# Shaping a nanobody against a cytochrome c oxidase subunit

The target, a subunit of cytochrome c oxidase: MSEETPLRTVGFDARFPNQNQTKHCWQSYVDYHKCINAKGEDFEPCKVFFKTYSALCPVDWVEKWDGQREAGKFAGDLN

The starting nanobody: DVQLVESGGGLVQPGGSLRLSCAASESIIWSYPFAWYRQGPGEQRELVAVIFKKGSTLYADSVKGRFTISRDNAKNMVYLLMSNLRPEDTAVYYCNRAHRRPWGQGTQVTVSS

Predicted starting complex, target first:
Amino acid sequence: MSEETPLRTVGFDARFPNQNQTKHCWQSYVDYHKCINAKGEDFEPCKVFFKTYSALCPVDWVEKWDGQREAGKFAGDLN
Amino acid sequence: DVQLVESGGGLVQPGGSLRLSCAASESIIWSYPFAWYRQGPGEQRELVAVIFKKGSTLYADSVKGRFTISRDNAKNMVYLLMSNLRPEDTAVYYCNRAHRRPWGQGTQVTVSS
């Protein structure tokens, strides 16, 4: 049983270099805003999402999405 | 729109300290999270520190324990106190309402022996 290191199938994602980062960026952005809407801006666990999307997302994307949220045009579900 | 002016940069030796200032043209710094970003030569702009609406803070791992963000709502000022500076902290530093346009001109910090 032993130890089946998942090495064989972890199948590093080198073939999708930007796909996981793009989804990770988007998910973290959405998760941050869901989290603060539910828990408040100062809830410490939400800040991990802020940190993640700030590191992964191009600044231009975040600026666009922030503008969309303020205008009520953001496509993601933030509730 | 709100104007933000960064100042306080300069040339400093490794291990030194600087305090950057960010002046806002309107009384809005309590309404938004404010952040300092930096951009080194040939690099993308990266988040350095955030102060949230109610005063809690968040720092990039590379600066945690060395930098302190603070603000003075009465003066519409946000500050970044940088201590124990290293050559890799060399960058143009910007303050902003967390990823919002417009960006200011920034203030250059150069850490060199």

The site is mostly helical. It includes the target's aromatic Y32 and F50, nonpolar V59 and V62, basic K47 and K51, and acidic E63, D66 and E70, with E41 and D42 on a loop. Swaps always refer to the nanobody, which is numbered sequentially, not by an antibody scheme.

All structures here are predictions, and each swap is judged by the computed quality of the interface, not by experiment.

## Round 1

The swaps are Y32->R in CDR1, S56->F in CDR2 and R100->N in CDR3. The starting nanobody has no reliable placement on the target, so the old residues have no known partners.

The trio ranks worse. Its placement is also uncertain, leaving no contacts to explain why.

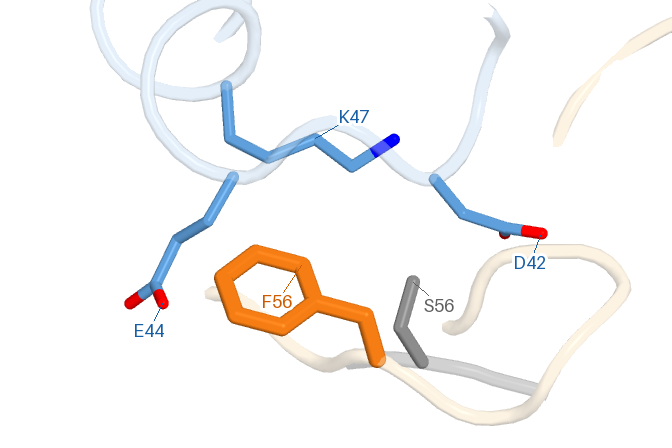
S56->F near target D42, E44 and K47, with the old side chain gray, the new one orange and target residues blue. The close-ups each come from a single predicted structure, whose polar contacts are dashed; the text follows the consensus of the predictions, so the two can differ.

## Round 2

K53->D reverses a charge in the starting CDR2, and L58->A shortens a side chain there. Neither old residue has an established contact.

This is a predicted loss, again with no dependable structure to interpret.

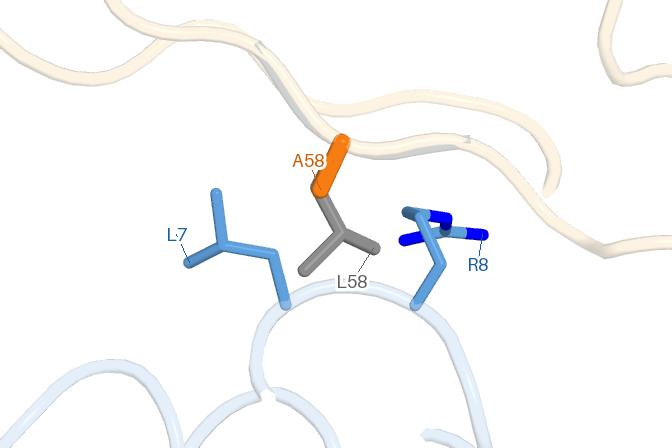
L58->A near target L7 and R8, with the old binder overlaid on the new pose.

## Round 3

Still on the starting sequence, P33->E changes CDR1 and R100->H changes CDR3, both at positions with no known partners.

The pair is computed to be favorable and becomes the best design so far. A credible pose emerges, with E33 grazing target Y32 and H100 resting against target E63. Either swap could be responsible.

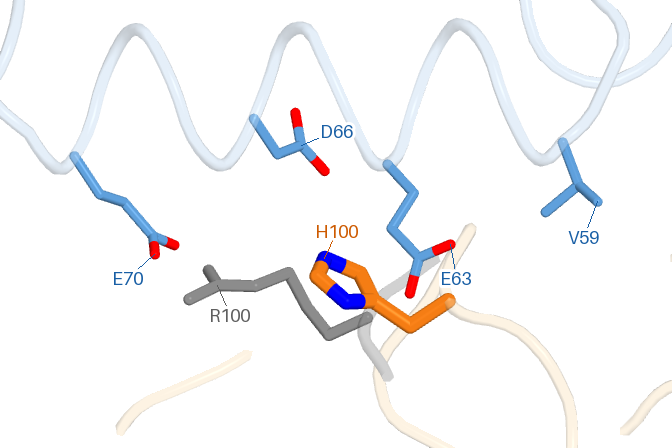
R100->H with target V59, E63, D66 and E70.

## Round 4

K53->P removes a salt bridge to target E41. H99->V replaces a histidine that lies against target F50, Y53, S54 and V62 and hydrogen-bonds to S54. R101->G removes an arginine that touches target D60 and pairs with E63.

The result is a predicted gain, and all three carry forward. P53 only brushes target E41, V99 sits against target S54 and V62, and G101 bonds to target E63 through its backbone. The nanobody's D61 loses a salt bridge to target K51, but its E33 gains a hydrogen bond to target Y32 and contact with F50, while its F52 also reaches target Y32. A closer fit around these aromatics may outweigh the lost charge pairs.

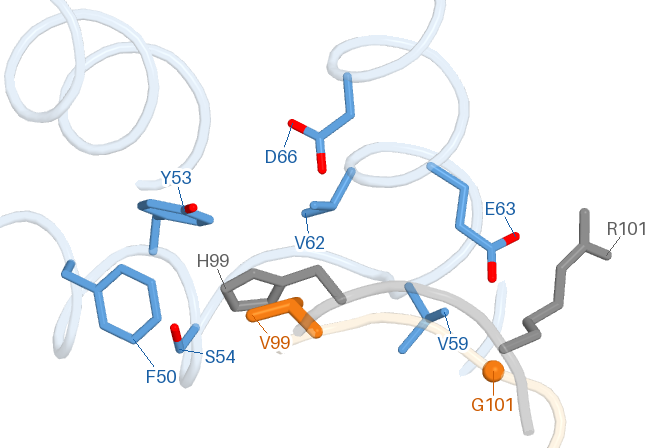
H99->V and R101->G with target F50, Y53, S54, V59, V62, E63 and D66.

## Round 5

Y32->R replaces a tyrosine lying against target E70. G101->E adds an acid where the backbone bonds to target E63.

The variant ranks far worse and has no reliable pose. Repulsion from target E63 is conceivable, but the two swaps cannot be separated.

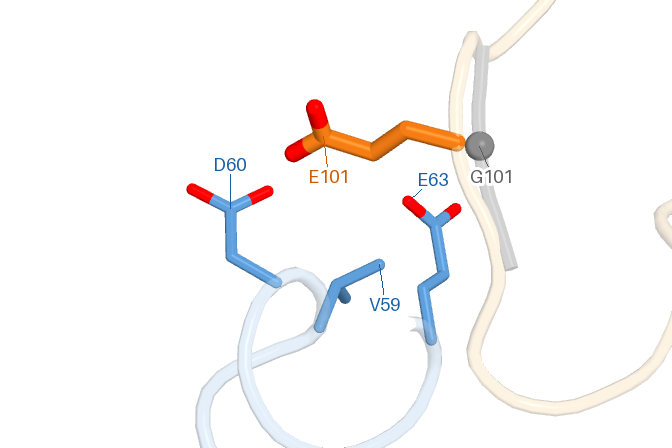
G101->E with target V59, D60 and E63.

## Round 6

S31->K and Y32->R put two positive charges in CDR1. S31 has no consistent partner, while the nanobody's Y32 touches target E70.

A large predicted loss follows, and the placement becomes uncertain. Adding charges opposite to the target's acids is evidently not enough.

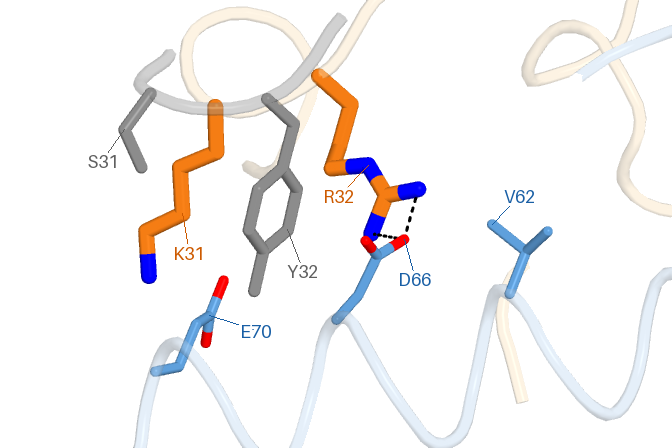
S31->K and Y32->R with target V62, D66 and E70.

## Round 7

W30->S removes a CDR1 tryptophan with no steady contact. G101->E again replaces the glycine bonded to target E63.

This is computed to be strongly unfavorable, with no trustworthy pose. Sharing G101->E with round 5 suggests, without proving, that glutamate fits this version of CDR3 poorly.

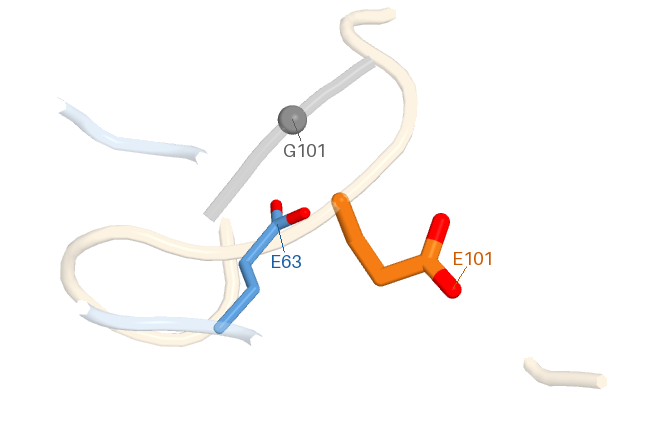
G101->E beside target E63.

## Round 8

P53->K and G101->R restore two starting residues, and K54->R comes with them. Beforehand, P53 grazes target E41, K54 rests on it and bonds to it through the backbone, and G101 bonds to target E63.

The set ranks worse. K53 and R54 both make backbone bonds to target E41, and R54 also touches D42. R101 keeps the bond to target E63, meets V59 and forms a salt bridge with D60. However, the nanobody's E33 ends up near the like-charged target E41, and the aromatic contacts gained in round 4 vanish. Those contacts again seem to matter more than a salt bridge.

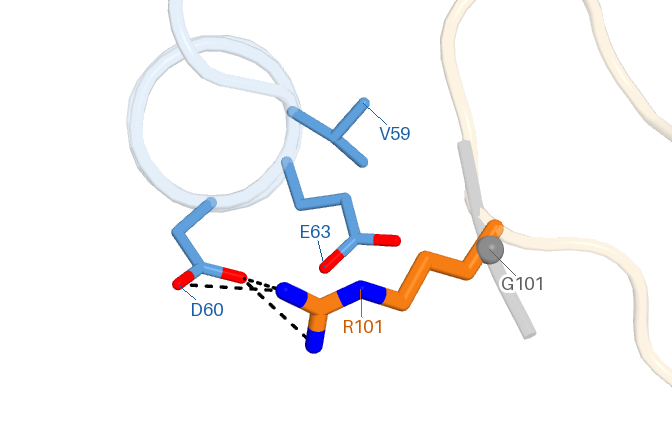
G101->R with target V59, D60 and E63.

## Round 9

Y32->R and G101->E return, at the positions touching target E70 and E63. They are joined by A98->P, at a CDR3 alanine lying against target F50.

The combination is a predicted gain and becomes the best design so far. R32 forms a salt bridge with target E70, and P98 still contacts target F50, though E33 no longer does. E101 keeps the backbone bond to target E63, and both it and V99 reach target V59.

Only A98->P separates this variant from round 5, so the proline makes the difference in this setting. Its ring restricts the backbone and may hold CDR3 in a shape that accommodates the other swaps.

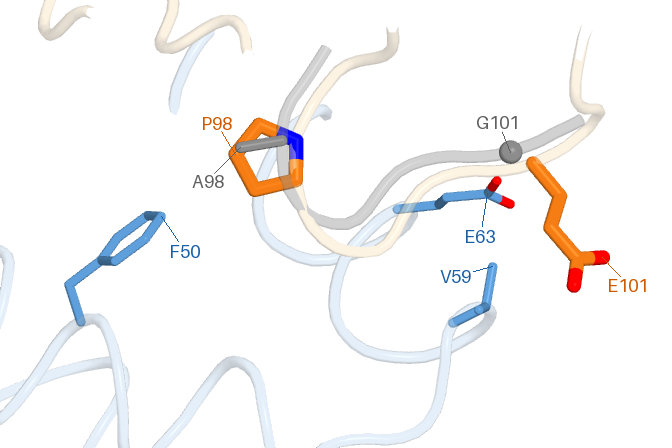
A98->P and G101->E with target F50, V59 and E63.

## Round 10

V50->I in CDR2 and P98->G in CDR3 alter two residues resting on target F50. E101->I replaces the glutamate touching target V59 and bonded to E63.

The design ranks far worse and loses its defined placement. Flexible glycine could undo the proline's effect, though either isoleucine may contribute.

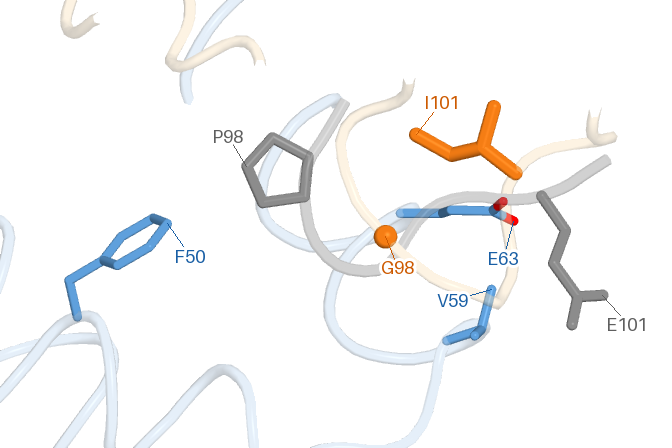
P98->G and E101->I on the earlier design's pose, with target F50, V59 and E63.

## Round 11

V50->I enlarges the valine against target F50, while P53->Y puts an aromatic ring where proline skims target E41.

The predicted loss is large, and no reliable pose remains. Extra bulk may crowd this face, or CDR2 may need its proline's shape.

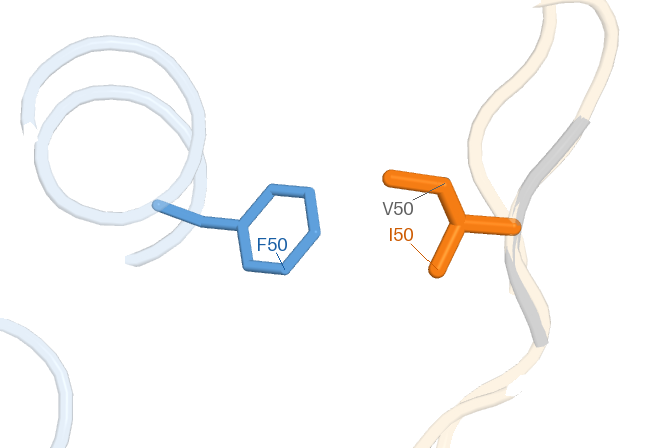
V50->I on the earlier design's pose, beside target F50.

## Round 12

W30->S and F34->M replace two CDR1 aromatics, neither in steady contact with the target.

The pair ranks better, and both are kept. Neither new residue makes a steady contact, so any benefit is presumably indirect, perhaps through loop shape. W30->S, part of the loss in round 7, is at least tolerated here.

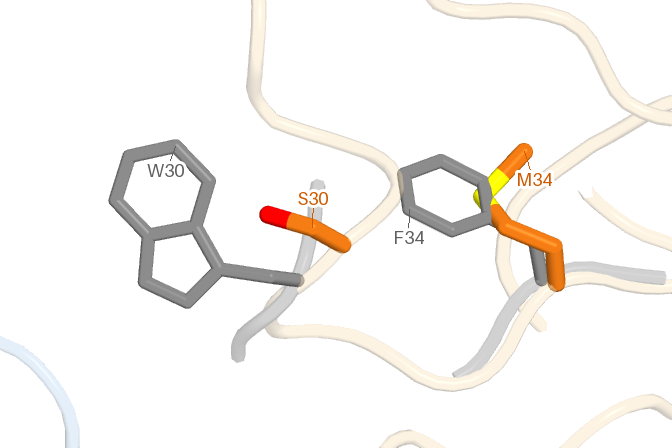
W30->S and F34->M, with no target residue near enough to draw.

## Round 13

V50->L changes the valine on target F50. H100->K replaces a histidine that rests on target E63 and hydrogen-bonds to D66.

These swaps are computed to be strongly unfavorable, leaving the pose uncertain. Lysine may not reproduce histidine's geometry, despite its complementary charge. Every enlargement of the nanobody's V50 has also accompanied a large loss, though never as a lone swap.

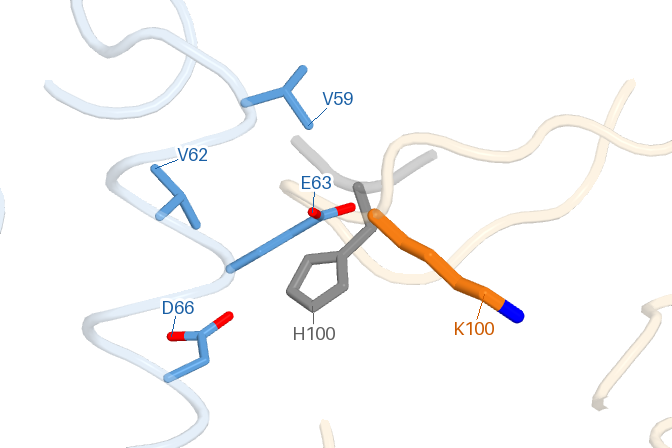
H100->K on the earlier design's pose, with target V59, V62, E63 and D66.

## Round 14

T57->E changes a CDR2 residue whose backbone bonds to target K47. E101->S shortens the residue meeting target V59 and E63.

The ranking is essentially unchanged, and neither swap is kept. Both backbone bonds survive, while S101 trades contact with target V59 for another hydrogen bond to E63. Reliance on the backbone may explain why these substitutions are tolerated.

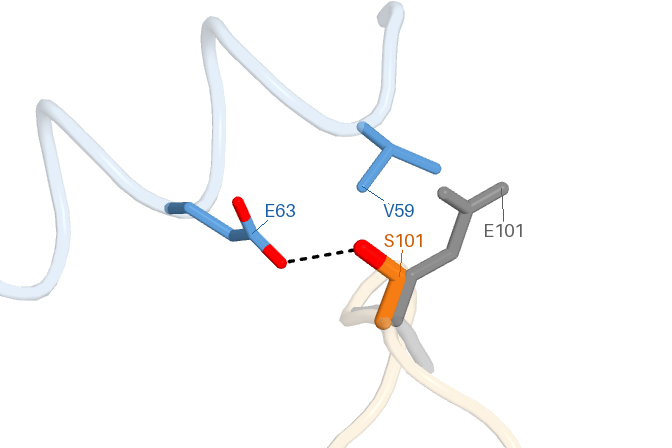
E101->S with target V59 and E63.

## Round 15

R32->P removes the salt bridge to target E70. F52->E replaces a ring nestled among target Y32, E41, K47 and F50.

A large predicted loss results, with no credible placement. An acid seems ill suited between target aromatics and E41, but proline could also distort CDR1.

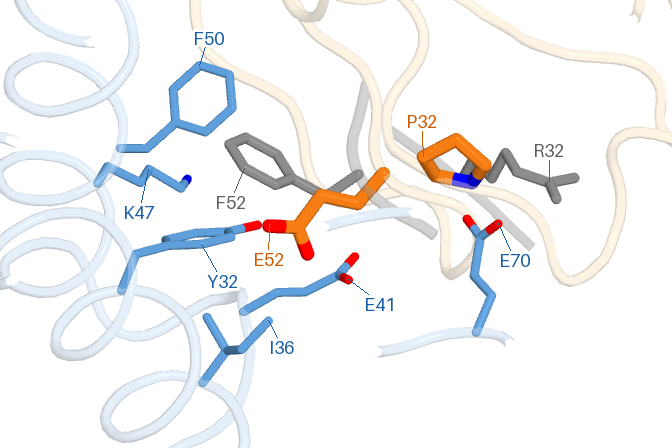
R32->P and F52->E on the earlier design's pose, with target Y32, I36, E41, K47, F50 and E70.

## Round 16

K54->N replaces the lysine that lies along target E41 and bonds to it through the backbone. E101->L makes the residue at target V59 and E63 nonpolar.

This pair ranks far worse, and its pose is unreliable. Losing a positive charge near the target's acidic loop could hurt, as could placing leucine beside target E63.

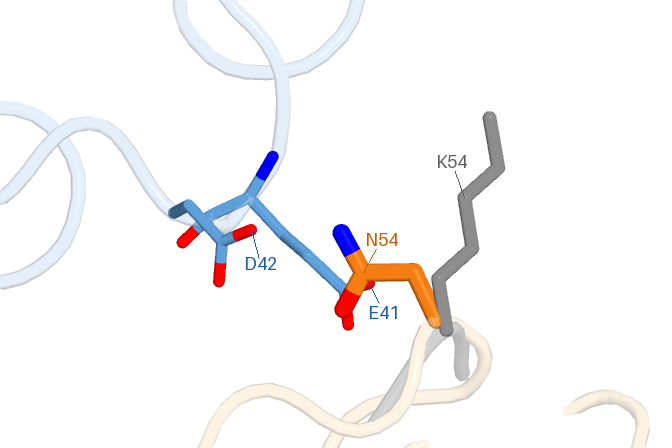
K54->N on the earlier design's pose, with target E41 and D42.

## Round 17

E33->F removes a hydrogen bond to target Y32. S56->H replaces a serine that hydrogen-bonds to target E41, D42 and K47.

The outcome is another large predicted loss without a dependable pose. Phenylalanine's side chain cannot make the glutamate's bond, and histidine may be too large for the serine's niche.

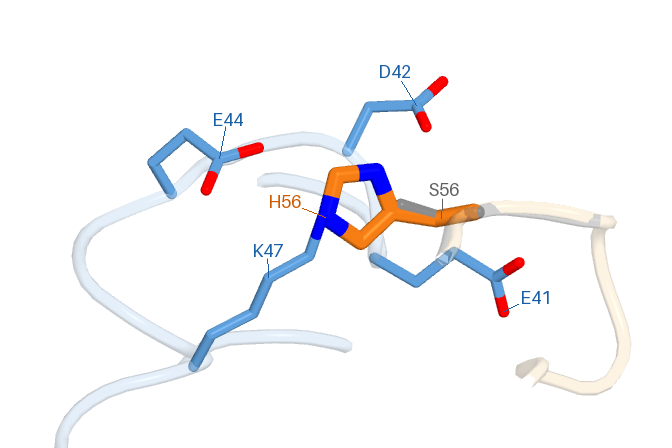
S56->H on the earlier design's pose, with target E41, D42, E44 and K47.

## What this target wants

The best design overall comes from round 12: DVQLVESGGGLVQPGGSLRLSCAASESIISSREMAWYRQGPGEQRELVAVIFPKGSTLYADSVKGRFTISRDNAKNMVYLLMSNLRPEDTAVYYCNRPVHEPWGQGTQVTVSS

It carries W30->S, Y32->R, P33->E, F34->M, K53->P, A98->P, H99->V, R100->H and R101->E. It ranks far better than the start, although its predicted interface is only moderately confident.

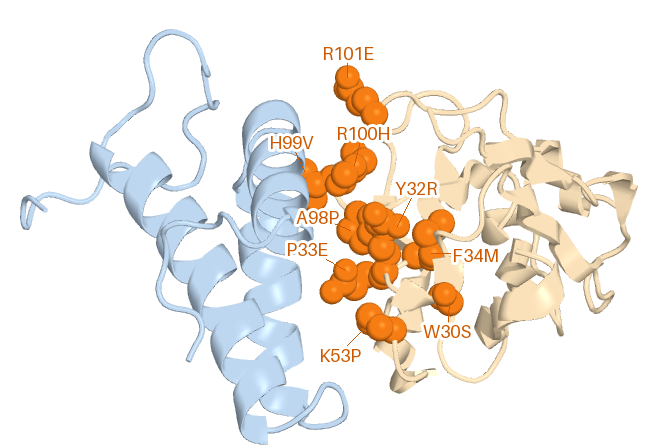
The final complex, with the target pale blue, the binder pale orange and side chains that differ from the start as orange spheres.

The predictions favor a nonpolar center on target F50, built from the nanobody's V50, F52, L58 and P98, with compact V99 against target V59 and V62. Proline at 98 has the clearest support, since most other swaps are only seen in groups.

Polar contacts surround that center. The nanobody's E33 hydrogen-bonds to target Y32, and CDR2 positions 54 to 57, including small S56, engage target E41, D42 and K47, largely through the backbone. Along the acidic helix, the nanobody's R32 pairs with target E70, its R97 with D66 and E70, and its H100 bonds to D66. Position 101 offers its backbone to target E63, and accepts glutamate or serine in designs with P98.

The predictions argue against groups of swaps that add bulk at 50 or 56, charge at 52, flexibility at 98 or large aliphatic side chains at 101. They also caution against gaining salt bridges at the expense of the fit around target Y32 and F50.